Mutating an antibody against an Actinomycetota glycosyl hydrolase

The target was a glycosyl hydrolase from Actinomycetota, possibly just one domain of it: MLAASPTSGTVLATTSAGLLMSQDEGTTWTSLAPPEVAVLAAWADEETIVTSSAAGRLATSSDAGQTWTLHPKSIGPAEALWAGRTSDGQLEIIASVNGRVISTTDAGRTTQTLVQ

The site combined short strands, at L20–M21 and T69–L70, with loops including W29–E36, E46–E47 and D63–W68.

The binder began as this antibody Fv: VH: EVQLQESGPSLVKPSQTLSLTCSVTGDLIYEPGASWIRKFPGNKLEYMGYITINGKTNYHPSLKSRISITRDTSKNQHYLQLSSVTTEDTATYYCANGQWAYWGEGTLVTVSA VL: DIVLTQSPATLSVTPGDSVSLSCRASQSVDYNLHWYQQKSHESPRLLIKYAFIRESGIPSRFSGSGSGTDFTLSINSVETEDFGMYFCQQDLSLPFTFGGGTKLEIK

This is the structural model for those sequences.
């Protein structure tokens, strides 16, 4: 799975070798180490990464993958993940889970269904 | 597998600048940054600072006026400079990758006249 | 700065004993508490990350628990290679900090 930064050529890839990042459009790759194996990843901005494990636990980094916060409450096994910012700057995560579209602004502590 | 190795002088005189290099080799090319940590005599560990893959730095507030962490991505190297050293800066200096799962072997730096 | 207080300072045990090492934070660090082992003349080795996740290659006799301010590293049936220093470390709040360590030594 690939995720491109909205403002740079930086790309994330979830692979069997782990979460990888390229800053040169796929020419070279760096291994990142989120708290758990990431099956989905998304950029919210040039420094902010969100990952989801297979079990639906989210992790976030605000320093381009240098350090991470684990959010142990599962949102359920997601099929797709998007990250961005609300108008007041909060991290917003939108996921497709079991055929529903959900959103969270507290990294999965609470969720709101947008589309059933 | 990733290997990190510190290099630089083992003896530095007071008031000089301590300069160390962290070289990264192995499976992971272009690590997302280095953290620098030191261990004082008496087994006290101190976080010094880090540099992210985007080149942004964070420094321990007590060191902020004297520390610089930089990188050269083409060489897979990260650099620590600590200016105006005193004998209190005598420590074993480590570099570590971004998640602190891989550490260098450490290099003892003694600050002495 | 968040202070991490480790106790006890020293544990003297016989191989085969089970032990628990404590780390207490001066304010909540959520799950951002990590455990390292450092043997004489070696670099620190990451054992447990994010309070309870065992690092790859770490034996199952090591486990971690806790969240917020109170954390425990447990070693079930200590082996001779386990003697050395154990440190906790937090990376929720800058500056990142380490505990003072617990020395695990043979009785």

All structures and binding effects were computed, and none was measured. Numbering ran sequentially along each chain. Residues labelled heavy or light belonged to the antibody, and unlabelled ones to the target. Each mutant was compared with the parent, the best design up to that point.

1. Heavy Y30F with heavy G98N left predicted binding about unchanged. In CDR-H1, heavy Y30 had only grazed T30, whereas the phenylalanine's backbone hydrogen-bonded to W29 and T30. Heavy N98, in CDR-H3, found no steady partner. The added bonds brought no evident benefit, and the parent stayed.

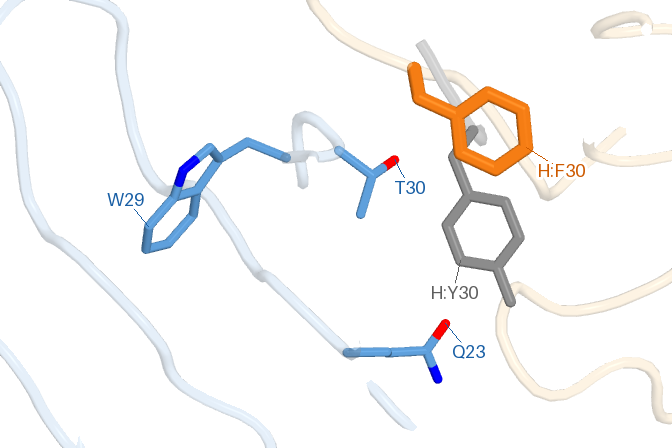
Heavy Y30F beside target Q23, W29 and T30, with the old side chain gray, the new one orange and the target blue. Dashes in these pictures mark polar contacts in a single prediction; the text goes by what most predictions agree on, which may be fewer bonds.

2. Light Y50V with light I53Y was predicted to impair binding severely. In CDR-L2, light Y50 had lain against P35, W68 and L70, and the shorter valine lost W68. Light Y53 gained a hydrogen bond to E36 but gave up the isoleucine's contact with P35. Thinner hydrophobic packing was a plausible cause.

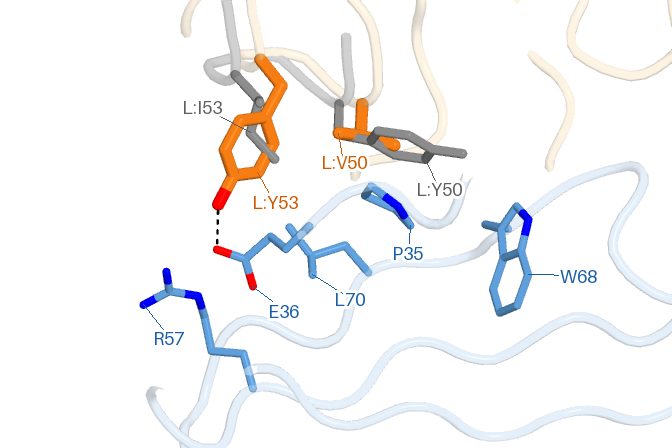
Light Y50V and I53Y near target P35, E36, W68 and L70.

3. Heavy Q99V with light N32F underperformed badly in silico. Heavy Q99 had rested on A33, and light N32, in CDR-L1, had hydrogen-bonded to the W68 backbone. A phenylalanine side chain could not supply that bond, but no reliable pose emerged to test this explanation.

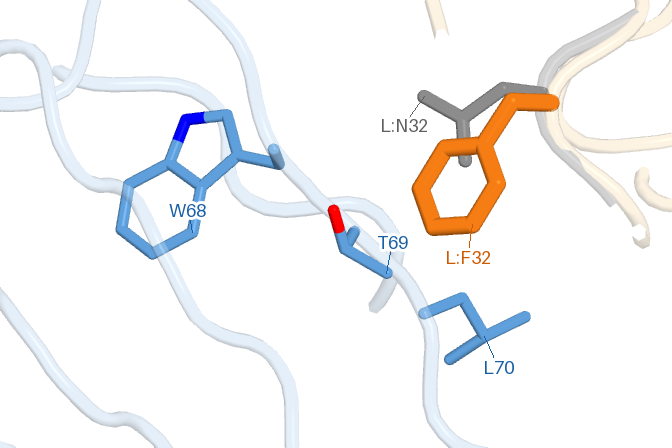
Light N32F, overlaid on the parent's pose, near target W68, T69 and L70.

4. For heavy L28P with light Y50D, the prediction was far weaker binding. The complex could not be modelled with confidence. Heavy L28 had held no steady contact, so suspicion fell on putting a short, charged aspartate against P35, W68 and L70, although proline might also have distorted CDR-H1.

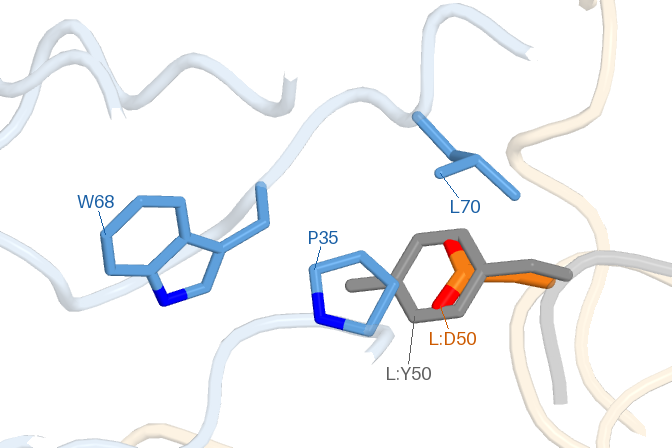
Light Y50D near target P35, W68 and L70.

5. Heavy T52Y with light Y50D also fell far below the parent in silico. Again the pose was uncertain. Heavy T52, in CDR-H2, had packed on Q66, where tyrosine might have been too bulky, but the recurring aspartate made that impossible to judge.

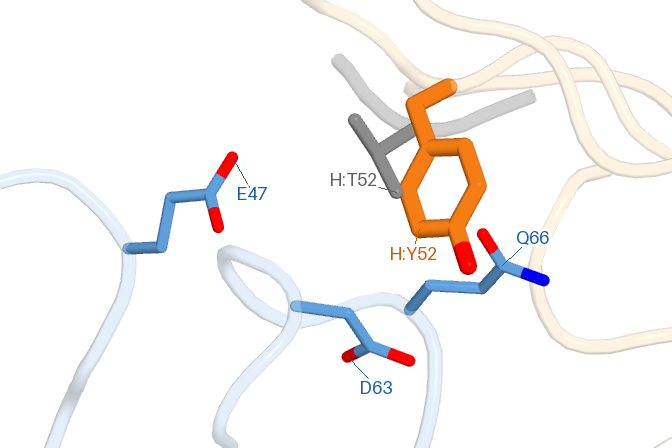
Heavy T52Y near target E47, D63 and Q66.

6. Light N32I with light Y50W was predicted to impair binding greatly. No dependable pose was found. Tryptophan kept an aromatic ring, though a larger one, while isoleucine could not replace the asparagine's hydrogen bond to W68. Either could have been responsible.

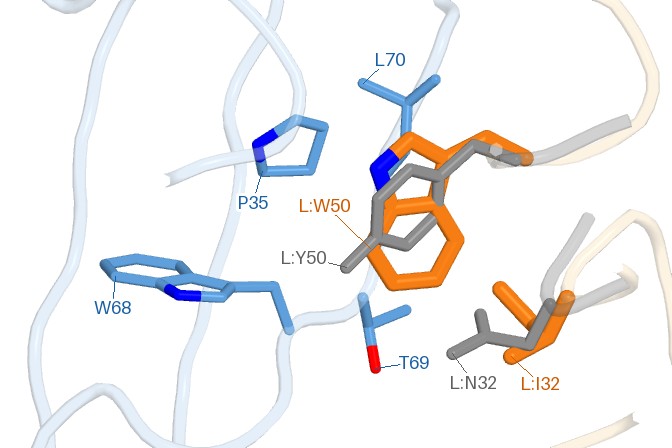
Light N32I and Y50W, overlaid on the parent's pose, near target P35, W68, T69 and L70.

7. Heavy E31A with heavy Q99G outperformed the parent in silico. Both reduced direct contact: alanine lost the glutamate's faint touch on T30, and glycine only brushed A33, where glutamine had packed. However, heavy I29 now lay against W29, so the smaller side chains may have let CDR-H1 settle differently. This became the parent.

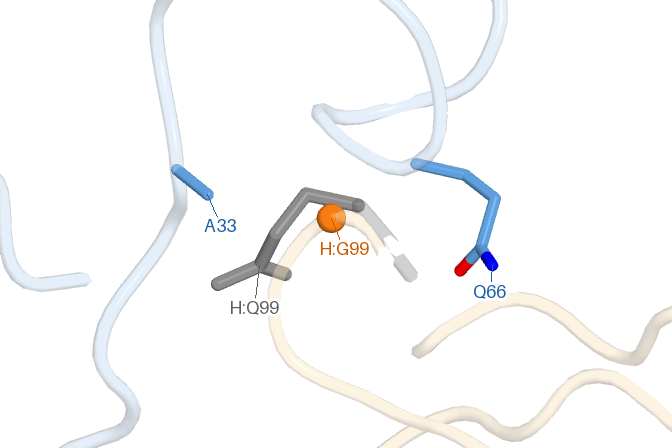
Heavy Q99G near target A33 and Q66.

8. Heavy P32G with heavy G98N was predicted to improve binding. Glycine loosened the proline's packing on T30, which heavy Y30 took up, while heavy I29 lost its hold on W29–S31. Heavy N98 lightly touched S31–A33, G65 and Q66, where glycine had grazed only A33. A more flexible CDR-H1 may have helped, though neither mutation was tested alone. Both were carried forward.

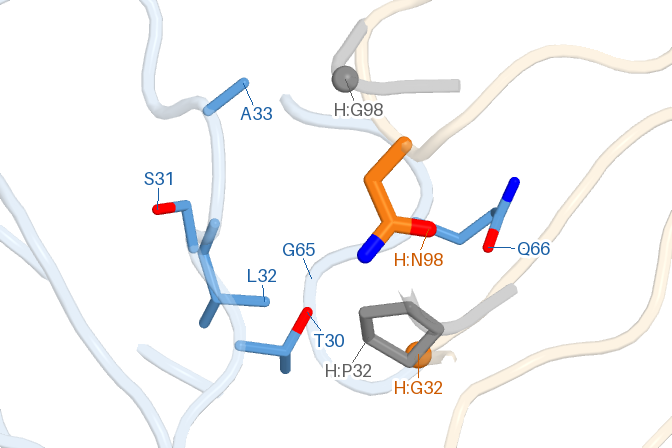
Heavy P32G and G98N near target T30–A33, G65 and Q66.

9. Heavy Y30W with heavy G33R underperformed in silico. Heavy Y30 had packed along T28–T30, with a backbone hydrogen bond to W29, but tryptophan merely skimmed S31. Arginine, like the glycine before it, scarcely touched the target, and heavy S35 and heavy Y50 lost their grip on Q66. The extra bulk probably displaced the loop.

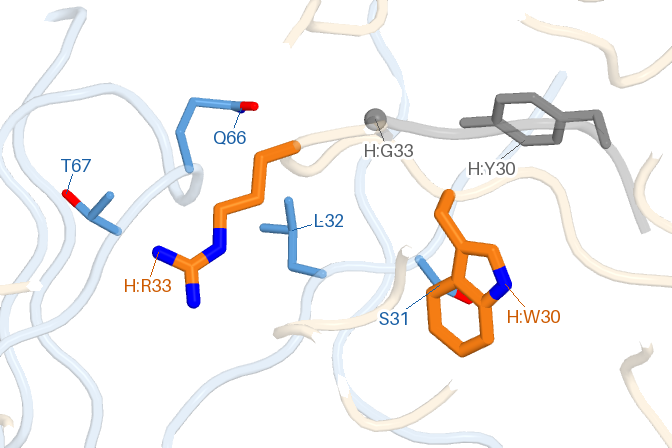
Heavy Y30W and G33R near target S31, L32, Q66 and T67, with the parent overlaid on the new pose.

10. With light Y50S and light I53S, predicted binding dropped sharply. Light S50 kept P35 but lost W68 and L70. Light S53 traded packing on P35 and E36 for a hydrogen bond to the P35 backbone. Small polar side chains apparently could not cover this greasy patch.

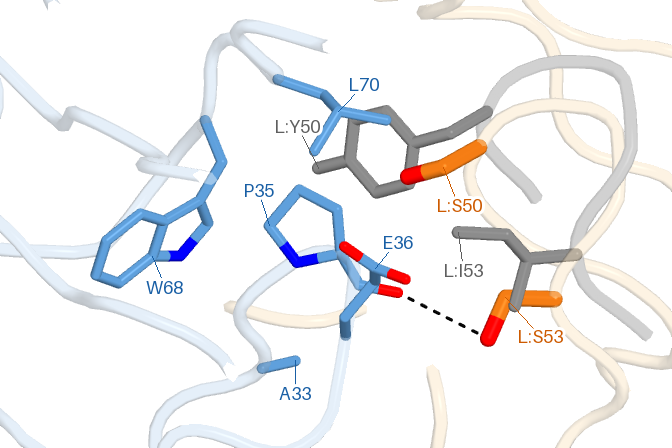
Light Y50S and I53S near target P35, E36, W68 and L70.

11. Heavy G32S with light D91N performed on a par with the parent in silico. Serine packed on T30 more fully than glycine had, and heavy I29 re-engaged, but heavy Y30 let go of T30, so gains and losses may have cancelled. Light 91, in CDR-L3, remained marginal to T67 with or without its charge. Neither mutation was kept.

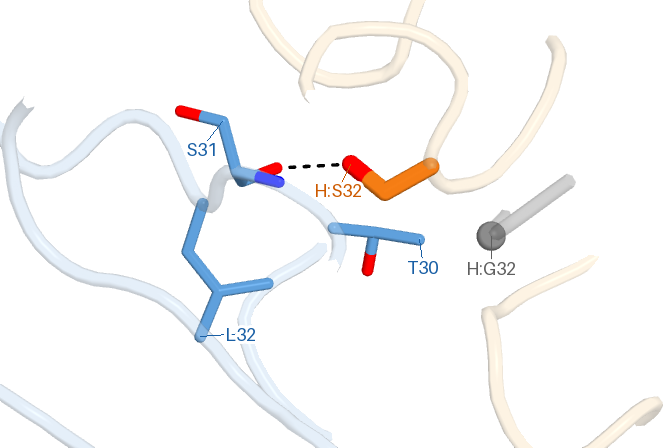
Heavy G32S near target T30, S31 and L32.

12. Heavy S35A with light Y50E was predicted to impair binding markedly. Alanine removed the serine's hydrogen bond to Q66. Glutamate reached P35 and L70 but missed W68, and brought charge to a nonpolar surface. New light-chain contacts with P35, T67 and T69 evidently did not compensate.

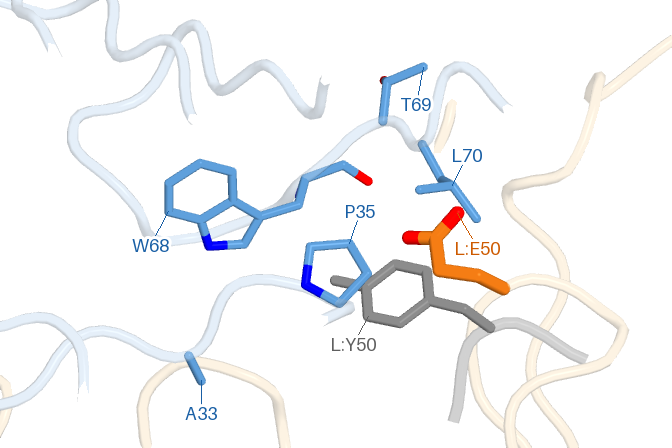
Light Y50E near target P35, W68, T69 and L70.

13. Heavy G32R with light F52L underperformed the parent in silico. Arginine went well beyond glycine, packing on T30 and hydrogen-bonding to Q23 and T28. Yet leucine lost the phenylalanine's contact with L70, and heavy Y30 and heavy I53 slipped off T30 and Q23, respectively. The lost packing may have outweighed the new bonds.

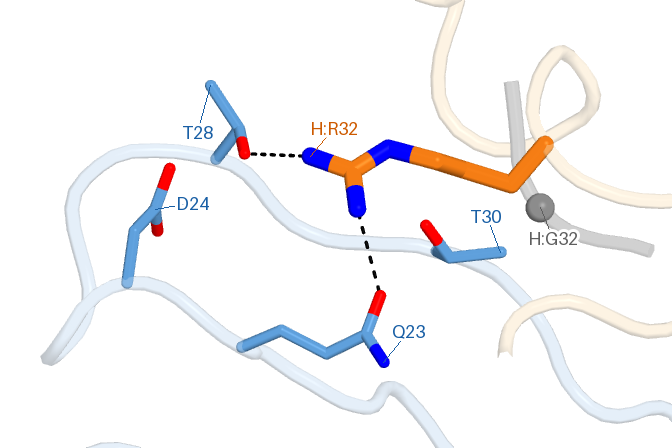
Heavy G32R near target Q23, D24, T28 and T30.

14. Heavy N54H with light Y50E fared far worse than the parent in silico. Heavy N54 had hydrogen-bonded to Q23, E47 and the E46 backbone, an arrangement histidine might not reproduce. With no trustworthy pose and light Y50 replaced too, its share remained unknown.

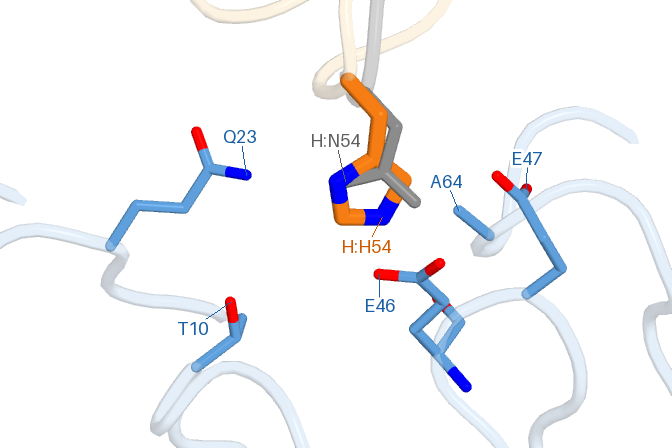
Heavy N54H, overlaid on the parent's pose, near target Q23, E46 and E47.

15. Heavy Y30F with heavy I51L made little difference to predicted binding. Phenylalanine preserved the tyrosine's contacts along T28–T30 and added Q23, suggesting the hydroxyl was dispensable. Heavy 51 stayed peripheral to Q66 with either side chain. The parent was retained.

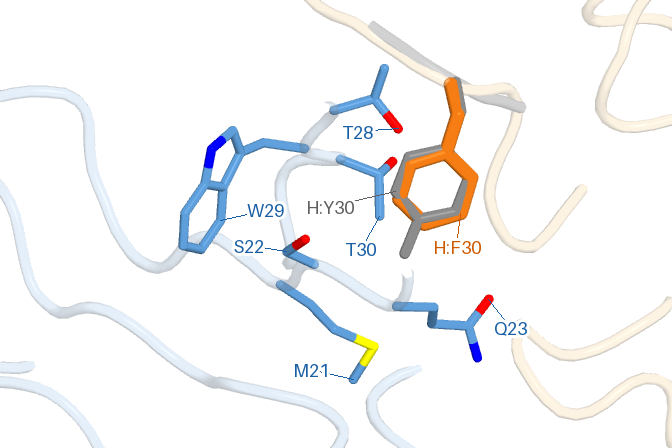
Heavy Y30F near target M21, Q23 and T28–T30.

16. Heavy I29R with heavy A34P was predicted to improve binding. Isoleucine had only brushed W29, whereas arginine packed on L20, W29 and T30, presumably using its long aliphatic stem, and its backbone hydrogen-bonded to that of S31. Proline lost the alanine's slight touch on Q66 but may have shaped the loop, since the heavy G33 backbone replaced heavy S35 in bonding to Q66. Heavy Y30 left T30. Both mutations were kept.

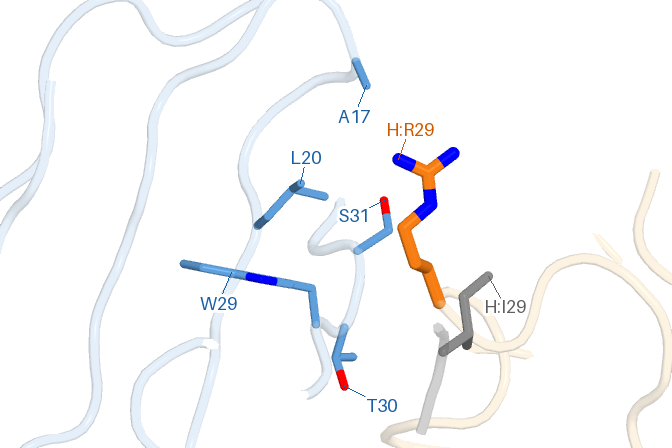
Heavy I29R near target L20, W29, T30 and S31.

That last mutant was the best overall and far outperformed the starting design in silico, with a confidently modelled interface. It carried heavy I29R, E31A, P32G, A34P, G98N and Q99G, and an unchanged light chain: VH: EVQLQESGPSLVKPSQTLSLTCSVTGDLRYAGGPSWIRKFPGNKLEYMGYITINGKTNYHPSLKSRISITRDTSKNQHYLQLSSVTTEDTATYYCANNGWAYWGEGTLVTVSA VL: DIVLTQSPATLSVTPGDSVSLSCRASQSVDYNLHWYQQKSHESPRLLIKYAFIRESGIPSRFSGSGSGTDFTLSINSVETEDFGMYFCQQDLSLPFTFGGGTKLEIK

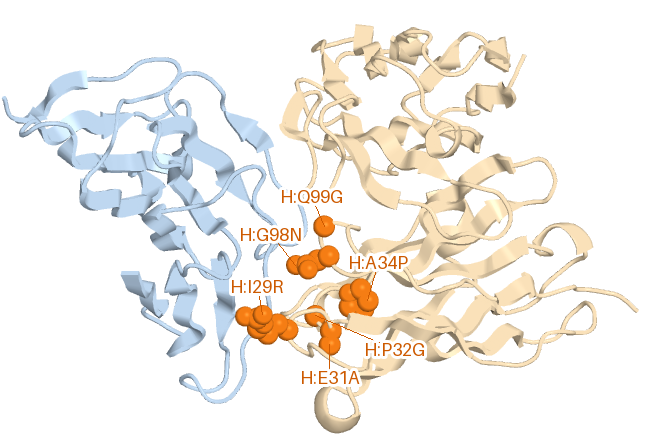
The final complex, with the target pale blue, the binder pale orange and mutated side chains as orange spheres.

So what did this target want? The predictions favored hydrophobic cover over P35, W68 and L70, supplied by light Y50, F52 and I53, with the light N32 amide bonding to the W68 backbone. Every replacement of light Y50 fared far worse, though always alongside another mutation. The favored designs also retained a polar CDR-H2 anchor: heavy Y50 bonding to D63, heavy N54 to Q23, E46 and E47, and heavy K56 forming a salt bridge with E47, beside nonpolar heavy I53 on M21.

The predicted gains came from CDR-H1 and CDR-H3, always in pairs. They favored a long side chain at heavy 29 over L20 and W29, small residues at heavy 31, 32 and 99, and glycine at heavy 33 beside Q66, while tyrosine or phenylalanine suited heavy 30. They argued against crowding CDR-H1 with bulk, placing charge on the hydrophobic patch, or trading established packing for extra hydrogen bonds.